Student: The target is a PhnB-like domain-containing protein from Pseudomonadota, possibly just one domain of it.

Target sequence: MATIHPFLWFETDAQEARDFYLSVFRNSKALDSTEFSDRVSANNKTAQMAVYDFELEGLRLTALNAGSAPRFNERVSLYIETKDQSETDYYWHALTAGGGVEKQCGWLTDRYGVHWQVVPEIMLRLLADPDREKADRVRYAMYKMSKIIVADIEAAYAGNA

Starting binder, a 64-residue helical miniprotein: MSEFRKLLEALLEAVESGEMSPRHAEIIAGFLYYELERSGDASEEDEEDLEEFRRELADLASQA

Here is the predicted structure of the unmutated complex.
Amino acid sequence: MATIHPFLWFETDAQEARDFYLSVFRNSKALDSTEFSDRVSANNKTAQMAVYDFELEGLRLTALNAGSAPRFNERVSLYIETKDQSETDYYWHALTAGGGVEKQCGWLTDRYGVHWQVVPEIMLRLLADPDREKADRVRYAMYKMSKIIVADIEAAYAGNA
Amino acid sequence: MSEFRKLLEALLEAVESGEMSPRHAEIIAGFLYYELERSGDASEEDEEDLEEFRRELADLASQA
């Protein structure tokens, strides 16, 4: 009975990143944490490692501080399905704040380099429409956006772009 | 005693004292060994020490 959850490797920012995500996601909580620091041997700058377990919207995550971490990249991202424009705006602004980067098609990186997508549910439904011309119009409208604008997606779907 | 073994012993002490969960001790030990492997510094002794650490950690977790 295996379980799966994201494990995020940071060099030094794991606590700050956890606290940031806890402040952004409304149904979130810290779980167990450990800081393993100090020199256990006299001559070694031993790992100042730390482990932070937490939950975001029912998803368990672990953040690790350990040196020499590789950079995050867009090949893996955390995907947020939002109910409307208001929730889309909230996550988009919160996650890009303080040094995040807006990307295209609802993609972003946050200030710690973690990659996210913020995607309104309606866009997913309209992209899945069996009428390919309507779905294609939505897709092409999406390609022109950074933050997804639901009104523009709906206009494209209806042929009013 | 190697630096890696000293670190593993410190992790076991932290678990035994209730200061650290066994899960976090395993994560930390695994990454310490991973860094040795990635740098080309891991020895057969380091590998044996990690296996012994895991057995002792399991014993501590089962006796709580």

Where does it sit?

Tutor: On target strands carrying hydrophobic Phe7, Trp9, Met49, Val51 and Leu64 alongside acidic Asp32 and Asp53. The binder's second helix covers these, while its first meets the target loop around Phe36. Every structure and binding outcome here is a prediction from a computed interface, not a measurement.

Student: Binder Leu11, Ile27 and Ile28 rest on the target's hydrophobic patch, and Arg23 forms a salt bridge with target Asp53. Is binding lost with L11M+R23Y+I27L+I28V?

Tutor: Yes, predicted binding declines sharply, and no reliable placement emerges. Tyrosine cannot supply arginine's charge, and the other changes may spoil the hydrophobic fit. We keep the starting design.

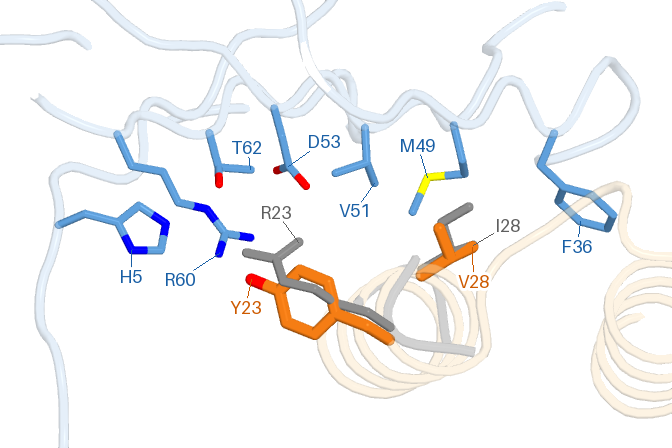
R23Y and I28V near target Asp53 and Met49, with old side chains gray, new ones orange and target residues blue, as in every close-up. In every panel, a dashed line is a polar contact in that particular model; only those that persist from model to model count as bonds in the text.

Student: Binder Glu3 hydrogen-bonds to target Ser41, Arg23 to Thr62, and Ile28 contacts Phe36, Met49 and Val51. What happens to binding with E3P+R23Q+I28V?

Tutor: It is predicted to get much weaker, with the binder's position uncertain. Removing the charge and shortening Ile28 are shared with the previous step, so both are suspects.

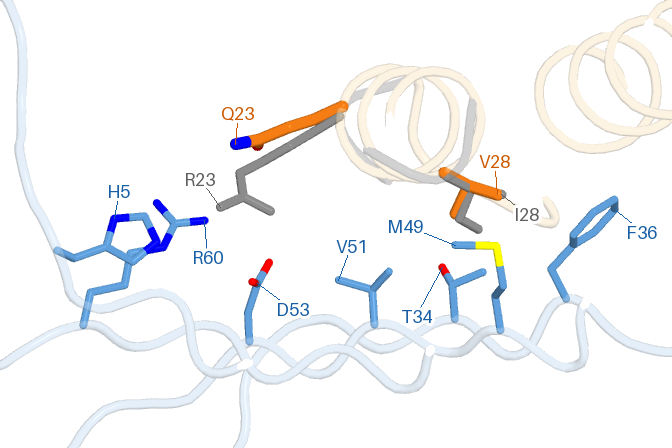
R23Q and I28V, overlaid on the earlier pose, near target Asp53 and Val51.

Student: Binder Leu7 and Met20 touch target Phe36, while His24 hydrogen-bonds to target Thr34 and Asp53. Evaluate L7M+M20L+H24W: better binder, worse or equivalent?

Tutor: A far worse binder in the prediction, without a dependable pose. Tryptophan is probably too bulky for histidine's snug site and unable to reproduce its hydrogen bonding.

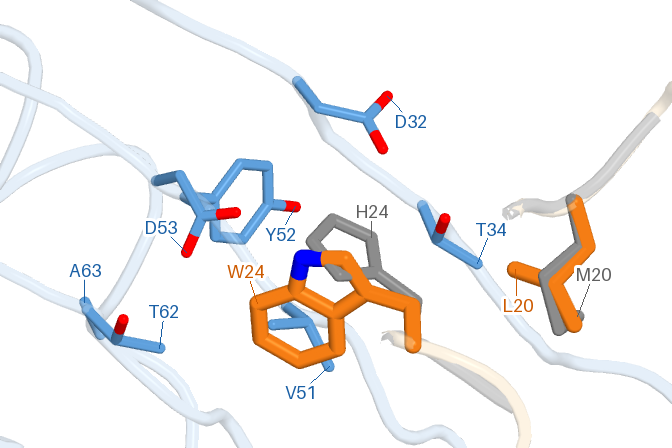
H24W and M20L, overlaid on the earlier pose, near target Thr34 and Asp53.

Student: Binder Phe31 contacts target Phe7, Trp9, Met49 and Leu64, Glu35 grazes Gly67, and Arg38 hydrogen-bonds to Ser68's backbone. Does F31V+E35F+R38K disrupt association?

Tutor: No, predicted association is about the same. Val31 keeps target Met49 and Leu64, Phe35 reaches Trp9, Ala66 and Ser68, and Lys38 has no lasting partner. The new ring may offset the losses. The starting design stays.

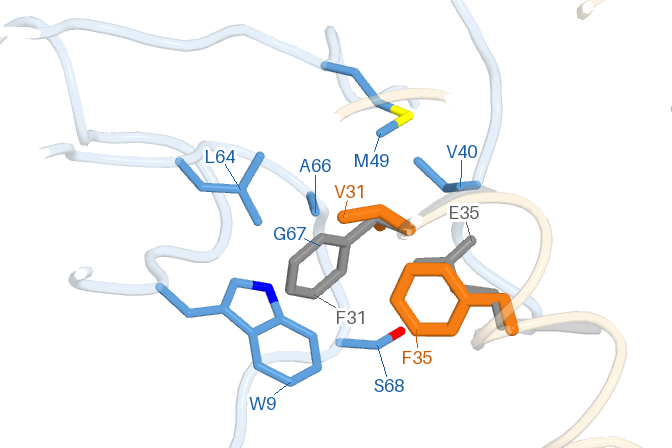
F31V and E35F near target Trp9, Met49 and Leu64.

Student: Binder Glu3 and Ser21 hydrogen-bond to target Ser41 and Asp32 respectively, Leu7 touches Phe36 and Val40, and Ala14 has no steady partner. Assess whether E3A+L7N+A14K+S21P damages binding.

Tutor: It doesn't; predicted binding improves. Asn7 hydrogen-bonds to target Val40's backbone, Lys14 lies against Phe36 and pairs with Asp38, Ala3 touches Val40, and Pro21 rests on Asp32. Binder Glu35 also gains a salt bridge to target Arg39. Polar links to this loop plausibly help, though no change is isolated. This becomes the best design so far.

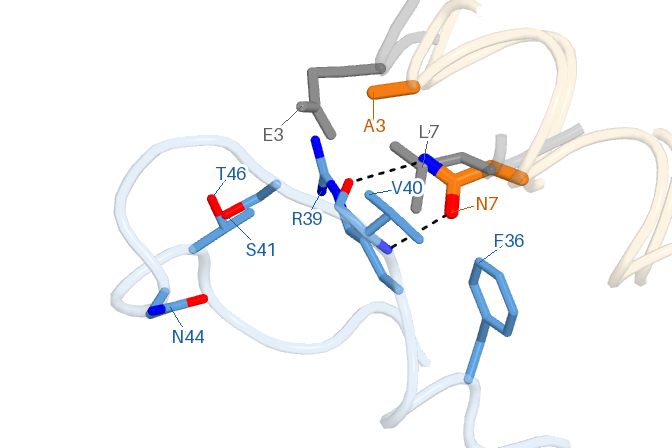
L7N and E3A near target Phe36, Arg39 and Val40.

Student: Binder Pro21 now touches target Asp32, Arg23 bonds with His5, Asp53 and Thr62, and Glu35 pairs with Arg39. Is binding lost with P21L+R23P+E35D?

Tutor: Yes, predicted binding declines steeply. Leu21 still touches target Asp32, but Pro23 and Asp35 find no steady partners, and binder Asn7 and Lys14 lose their polar links. Proline cannot replace arginine's hydrogen bonds, which probably matters.

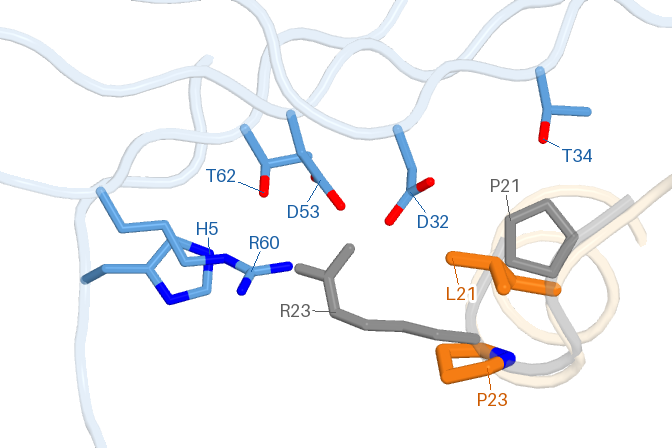
R23P and P21L near target Asp32, Asp53 and Thr62.

Student: Binder Lys6 brushes target Val40, Lys14 pairs with Asp38, Pro21 meets Asp32, and Ile28 reaches Val51. What happens with K6Y+K14A+P21I+I28V?

Tutor: Predicted binding gets weaker. Tyr6 gains target Arg39 and Val40, and Ile21 keeps Asp32, but Ala14 gives up the salt bridge and Val28 no longer reaches Val51. Those losses seem to outweigh the added packing.

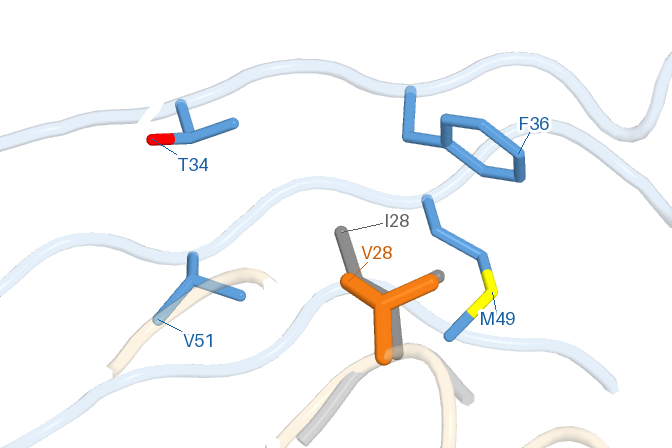
I28V near target Phe36, Met49 and Val51.

Student: Binder Lys6 skims target Val40, Asn7 bonds to its backbone, Leu11 touches Phe36, and Lys14 pairs with Asp38. How would you evaluate K6F+N7E+L11M+K14R?

Tutor: As a worse binder, by prediction. Phe6 and Met11 keep similar contacts, but Glu7 loses the hydrogen bond and brings negative charge near target Asp38, a likely repulsion. Arg14 trades the salt bridge for a hydrogen bond to the backbone of the target's Glu35.

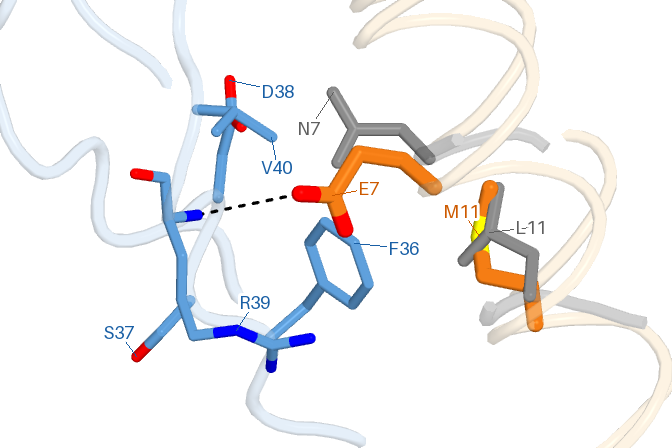
N7E and L11M near target Phe36 and Asp38.

Student: Binder Arg23 pairs with target Asp53, Ile27 contacts Phe7 and Val51, Leu32 contacts Arg39 and Met49, and Tyr34 grazes Trp9. Does R23K+I27Q+L32I+Y34L disrupt association?

Tutor: Yes, association is predicted to be severely disrupted, with no trustworthy pose. Polar glutamine on a hydrophobic patch is one plausible cause among several.

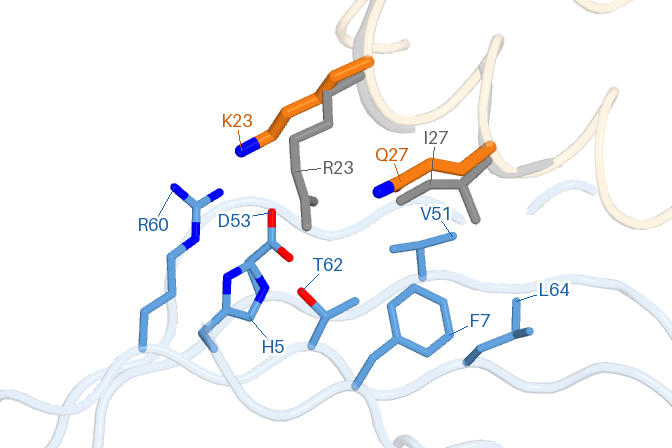
R23K and I27Q, overlaid on the earlier pose, near target Phe7, Val51 and Asp53.

Student: Binder Ala3 touches target Val40, Arg23 bonds with His5, Asp53 and Thr62, and Glu35 pairs with Arg39. Assess whether A3E+R23K+E35S damages binding.

Tutor: It does; predicted binding suffers. Lys23 keeps the salt bridge but loses the hydrogen bonds to target His5 and Thr62, suggesting that arginine's branched tip offers more than charge. Glu3 also sits near negative target Asp38, and Ser35 loses Arg39.

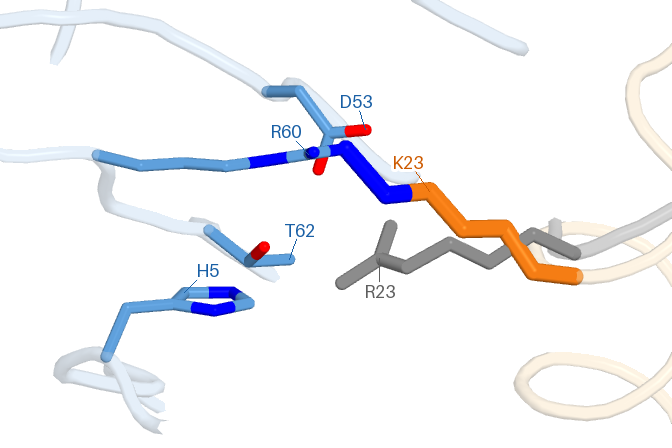
R23K near target His5, Asp53 and Thr62.

Student: Binder Leu11 touches target Phe36, Pro21 meets Asp32, Phe31 covers Trp9, Met49 and Leu64, and Glu35 pairs with Arg39. Is binding lost with L11I+P21A+F31I+E35L?

Tutor: Yes, predicted binding falls a long way, and the placement is unreliable. Leucine cannot form the salt bridge, but without dependable contacts the cause stays open.

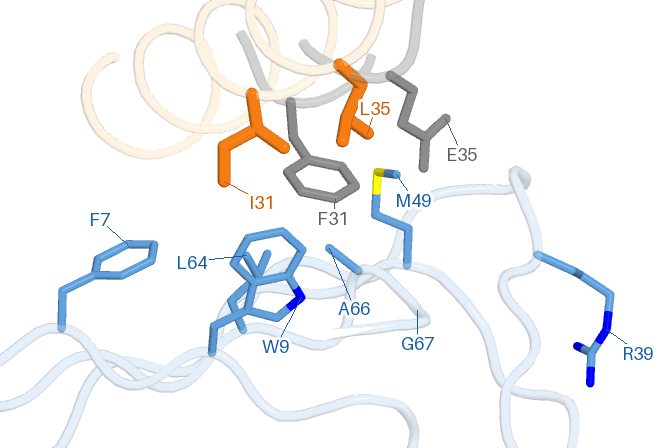
F31I and E35L near target Trp9, Arg39 and Met49.

Student: Binder Ala3 rests on target Val40, Leu11 on Phe36, and Leu32 on Arg39 and Met49. What happens if we go with A3R+L11F+L32F?

Tutor: Binding is expected to weaken. Arg3 has no steady partner, Phe11 keeps target Phe36, and Phe32 contacts Phe36, Val40 and Met49. Binder Asn7 loses target Val40, so the larger rings may crowd that loop.

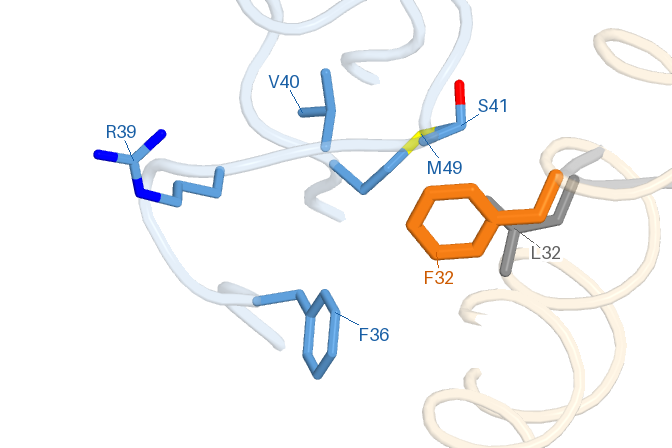
L32F near target Phe36, Val40 and Met49.

Student: Binder Ala10 touches target Phe36, while Arg23 and His24 both bond with target Asp53. Evaluate A10G+R23E+H24M.

Tutor: A much worse predicted binder, with no convincing pose. Glutamate would probably repel target Asp53, methionine cannot match histidine's hydrogen bonds, and glycine tends to loosen helices.

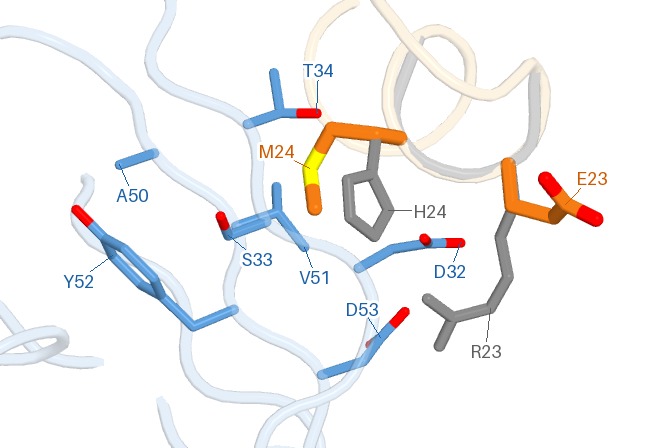
H24M and R23E, overlaid on the earlier pose, near target Asp32, Thr34 and Asp53.

Student: Binder Ala10 touches target Phe36, Phe31 covers Trp9, Met49 and Leu64, and Gln63, in the third helix, has no steady target contact. Does A10I+F31A+Q63R disrupt association?

Tutor: No, predicted association is promoted. Ile10 lies against target Phe36, Ala31 keeps only Met49, and Arg63 gains no partner. Binder Glu35 and Ser39 now reach target Lys45, and binder Arg38 bonds to Ser68's backbone. Removing the ring may let the helix settle differently, or isoleucine may cover Phe36 better. We carry all three changes forward as the best design so far.

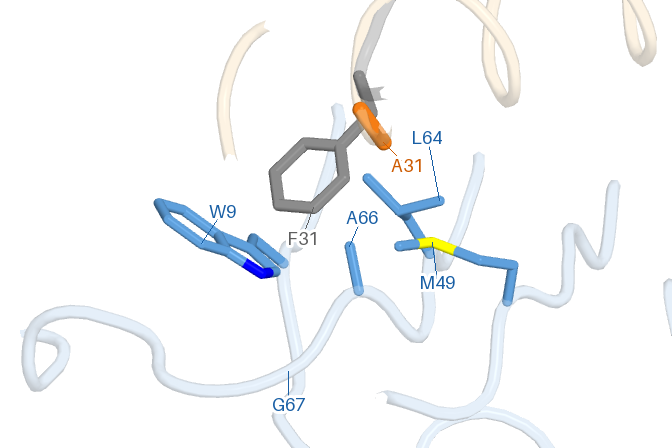
F31A near target Trp9, Met49 and Leu64.

Student: Binder Arg23 still pairs with target Asp53, Ile28 contacts Phe36, Met49 and Val51, and Glu35 meets Arg39 and Lys45. Assess whether R23Y+I28V+E35Q damages binding.

Tutor: It does; predicted binding suffers heavily. Tyr23 merely leans on target Asp53, Val28 keeps only Phe36, and Gln35 makes glancing contacts. Losing salt bridges and hydrophobic packing together probably explains it.

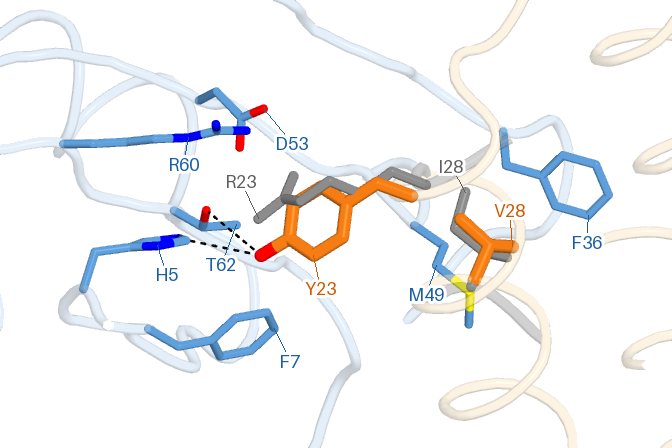
R23Y and I28V near target Phe36, Met49 and Asp53.

Student: Binder Met20 touches target Thr34, Glu35 pairs with target Arg39, and binder Ser39 and Asp41 bond with target Lys45. Is binding lost with M20D+E35D+S39D+D41T?

Tutor: Yes, predicted binding declines. Asp20 and Asp35 keep target Thr34 and Arg39, and Asp39 takes over the Lys45 salt bridge that Thr41 gives up. Binder Arg38 loses its hydrogen bond, but the contacts don't clearly explain the drop.

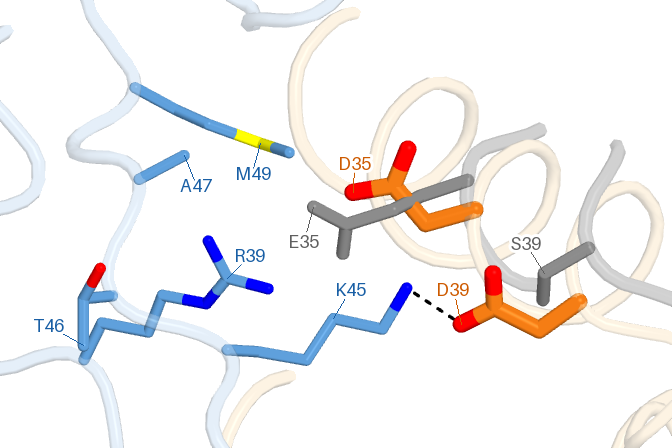
E35D and S39D near target Arg39 and Lys45.

Student: Binder Ala3 brushes target Val40, Leu11 touches Phe36, Ile27 contacts Phe7 and Val51, and Leu32 contacts Arg39 and Met49. What happens with A3N+L11Y+I27Y+L32D?

Tutor: Predicted binding gets much weaker, despite new contacts. Asn3 hydrogen-bonds to target Asn44, Tyr11 and Asp32 on the binder bond with target Arg39, and Tyr27 reaches Thr62. However, position 32 loses target Met49, and binder Asn7 and Ile10 lose Phe36. Polar gains apparently cannot repay that lost packing.

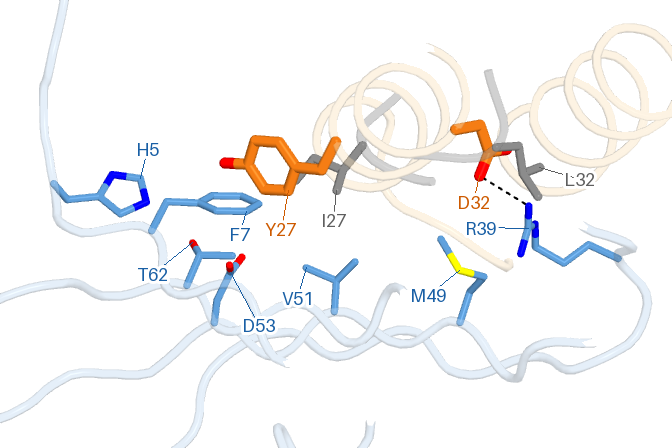
I27Y and L32D near target Phe7, Arg39 and Met49.

Student: Which design is best overall?

Tutor: The one combining E3A+L7N+A14K+S21P with A10I+F31A+Q63R. It is predicted to bind far better than the start, with a confidently modelled interface.

Final sequence: MSAFRKNLEILLEKVESGEMPPRHAEIIAGALYYELERSGDASEEDEEDLEEFRRELADLASRA

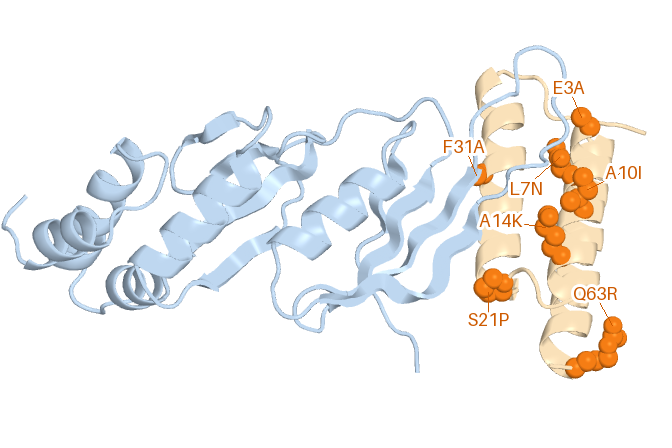
The final complex, with the target pale blue, the binder pale orange and side chains differing from the start as orange spheres.

Student: So what does this target want from a binder?

Tutor: The predictions favor binder Arg23 and His24 bonding around target Asp53, beside aliphatic Ile27, Ile28 and Leu32 over the target's hydrophobic strands. Every variant altering one of these fared worse, although changes always came in groups. Position 31 can be as small as alanine.

They also favor binder Ile10 and Leu11 against target Phe36, Asn7 bonding to the loop's backbone, and complementary charges: binder Lys14 facing target Asp38, Glu35 facing Arg39, and Asp41 facing Lys45. They argue against acidic side chains near target Asp38 or Asp53, shortening binder Ile28, bulky rings at binder positions 11, 24, 27 or 32, and trading hydrophobic packing for extra polar contacts.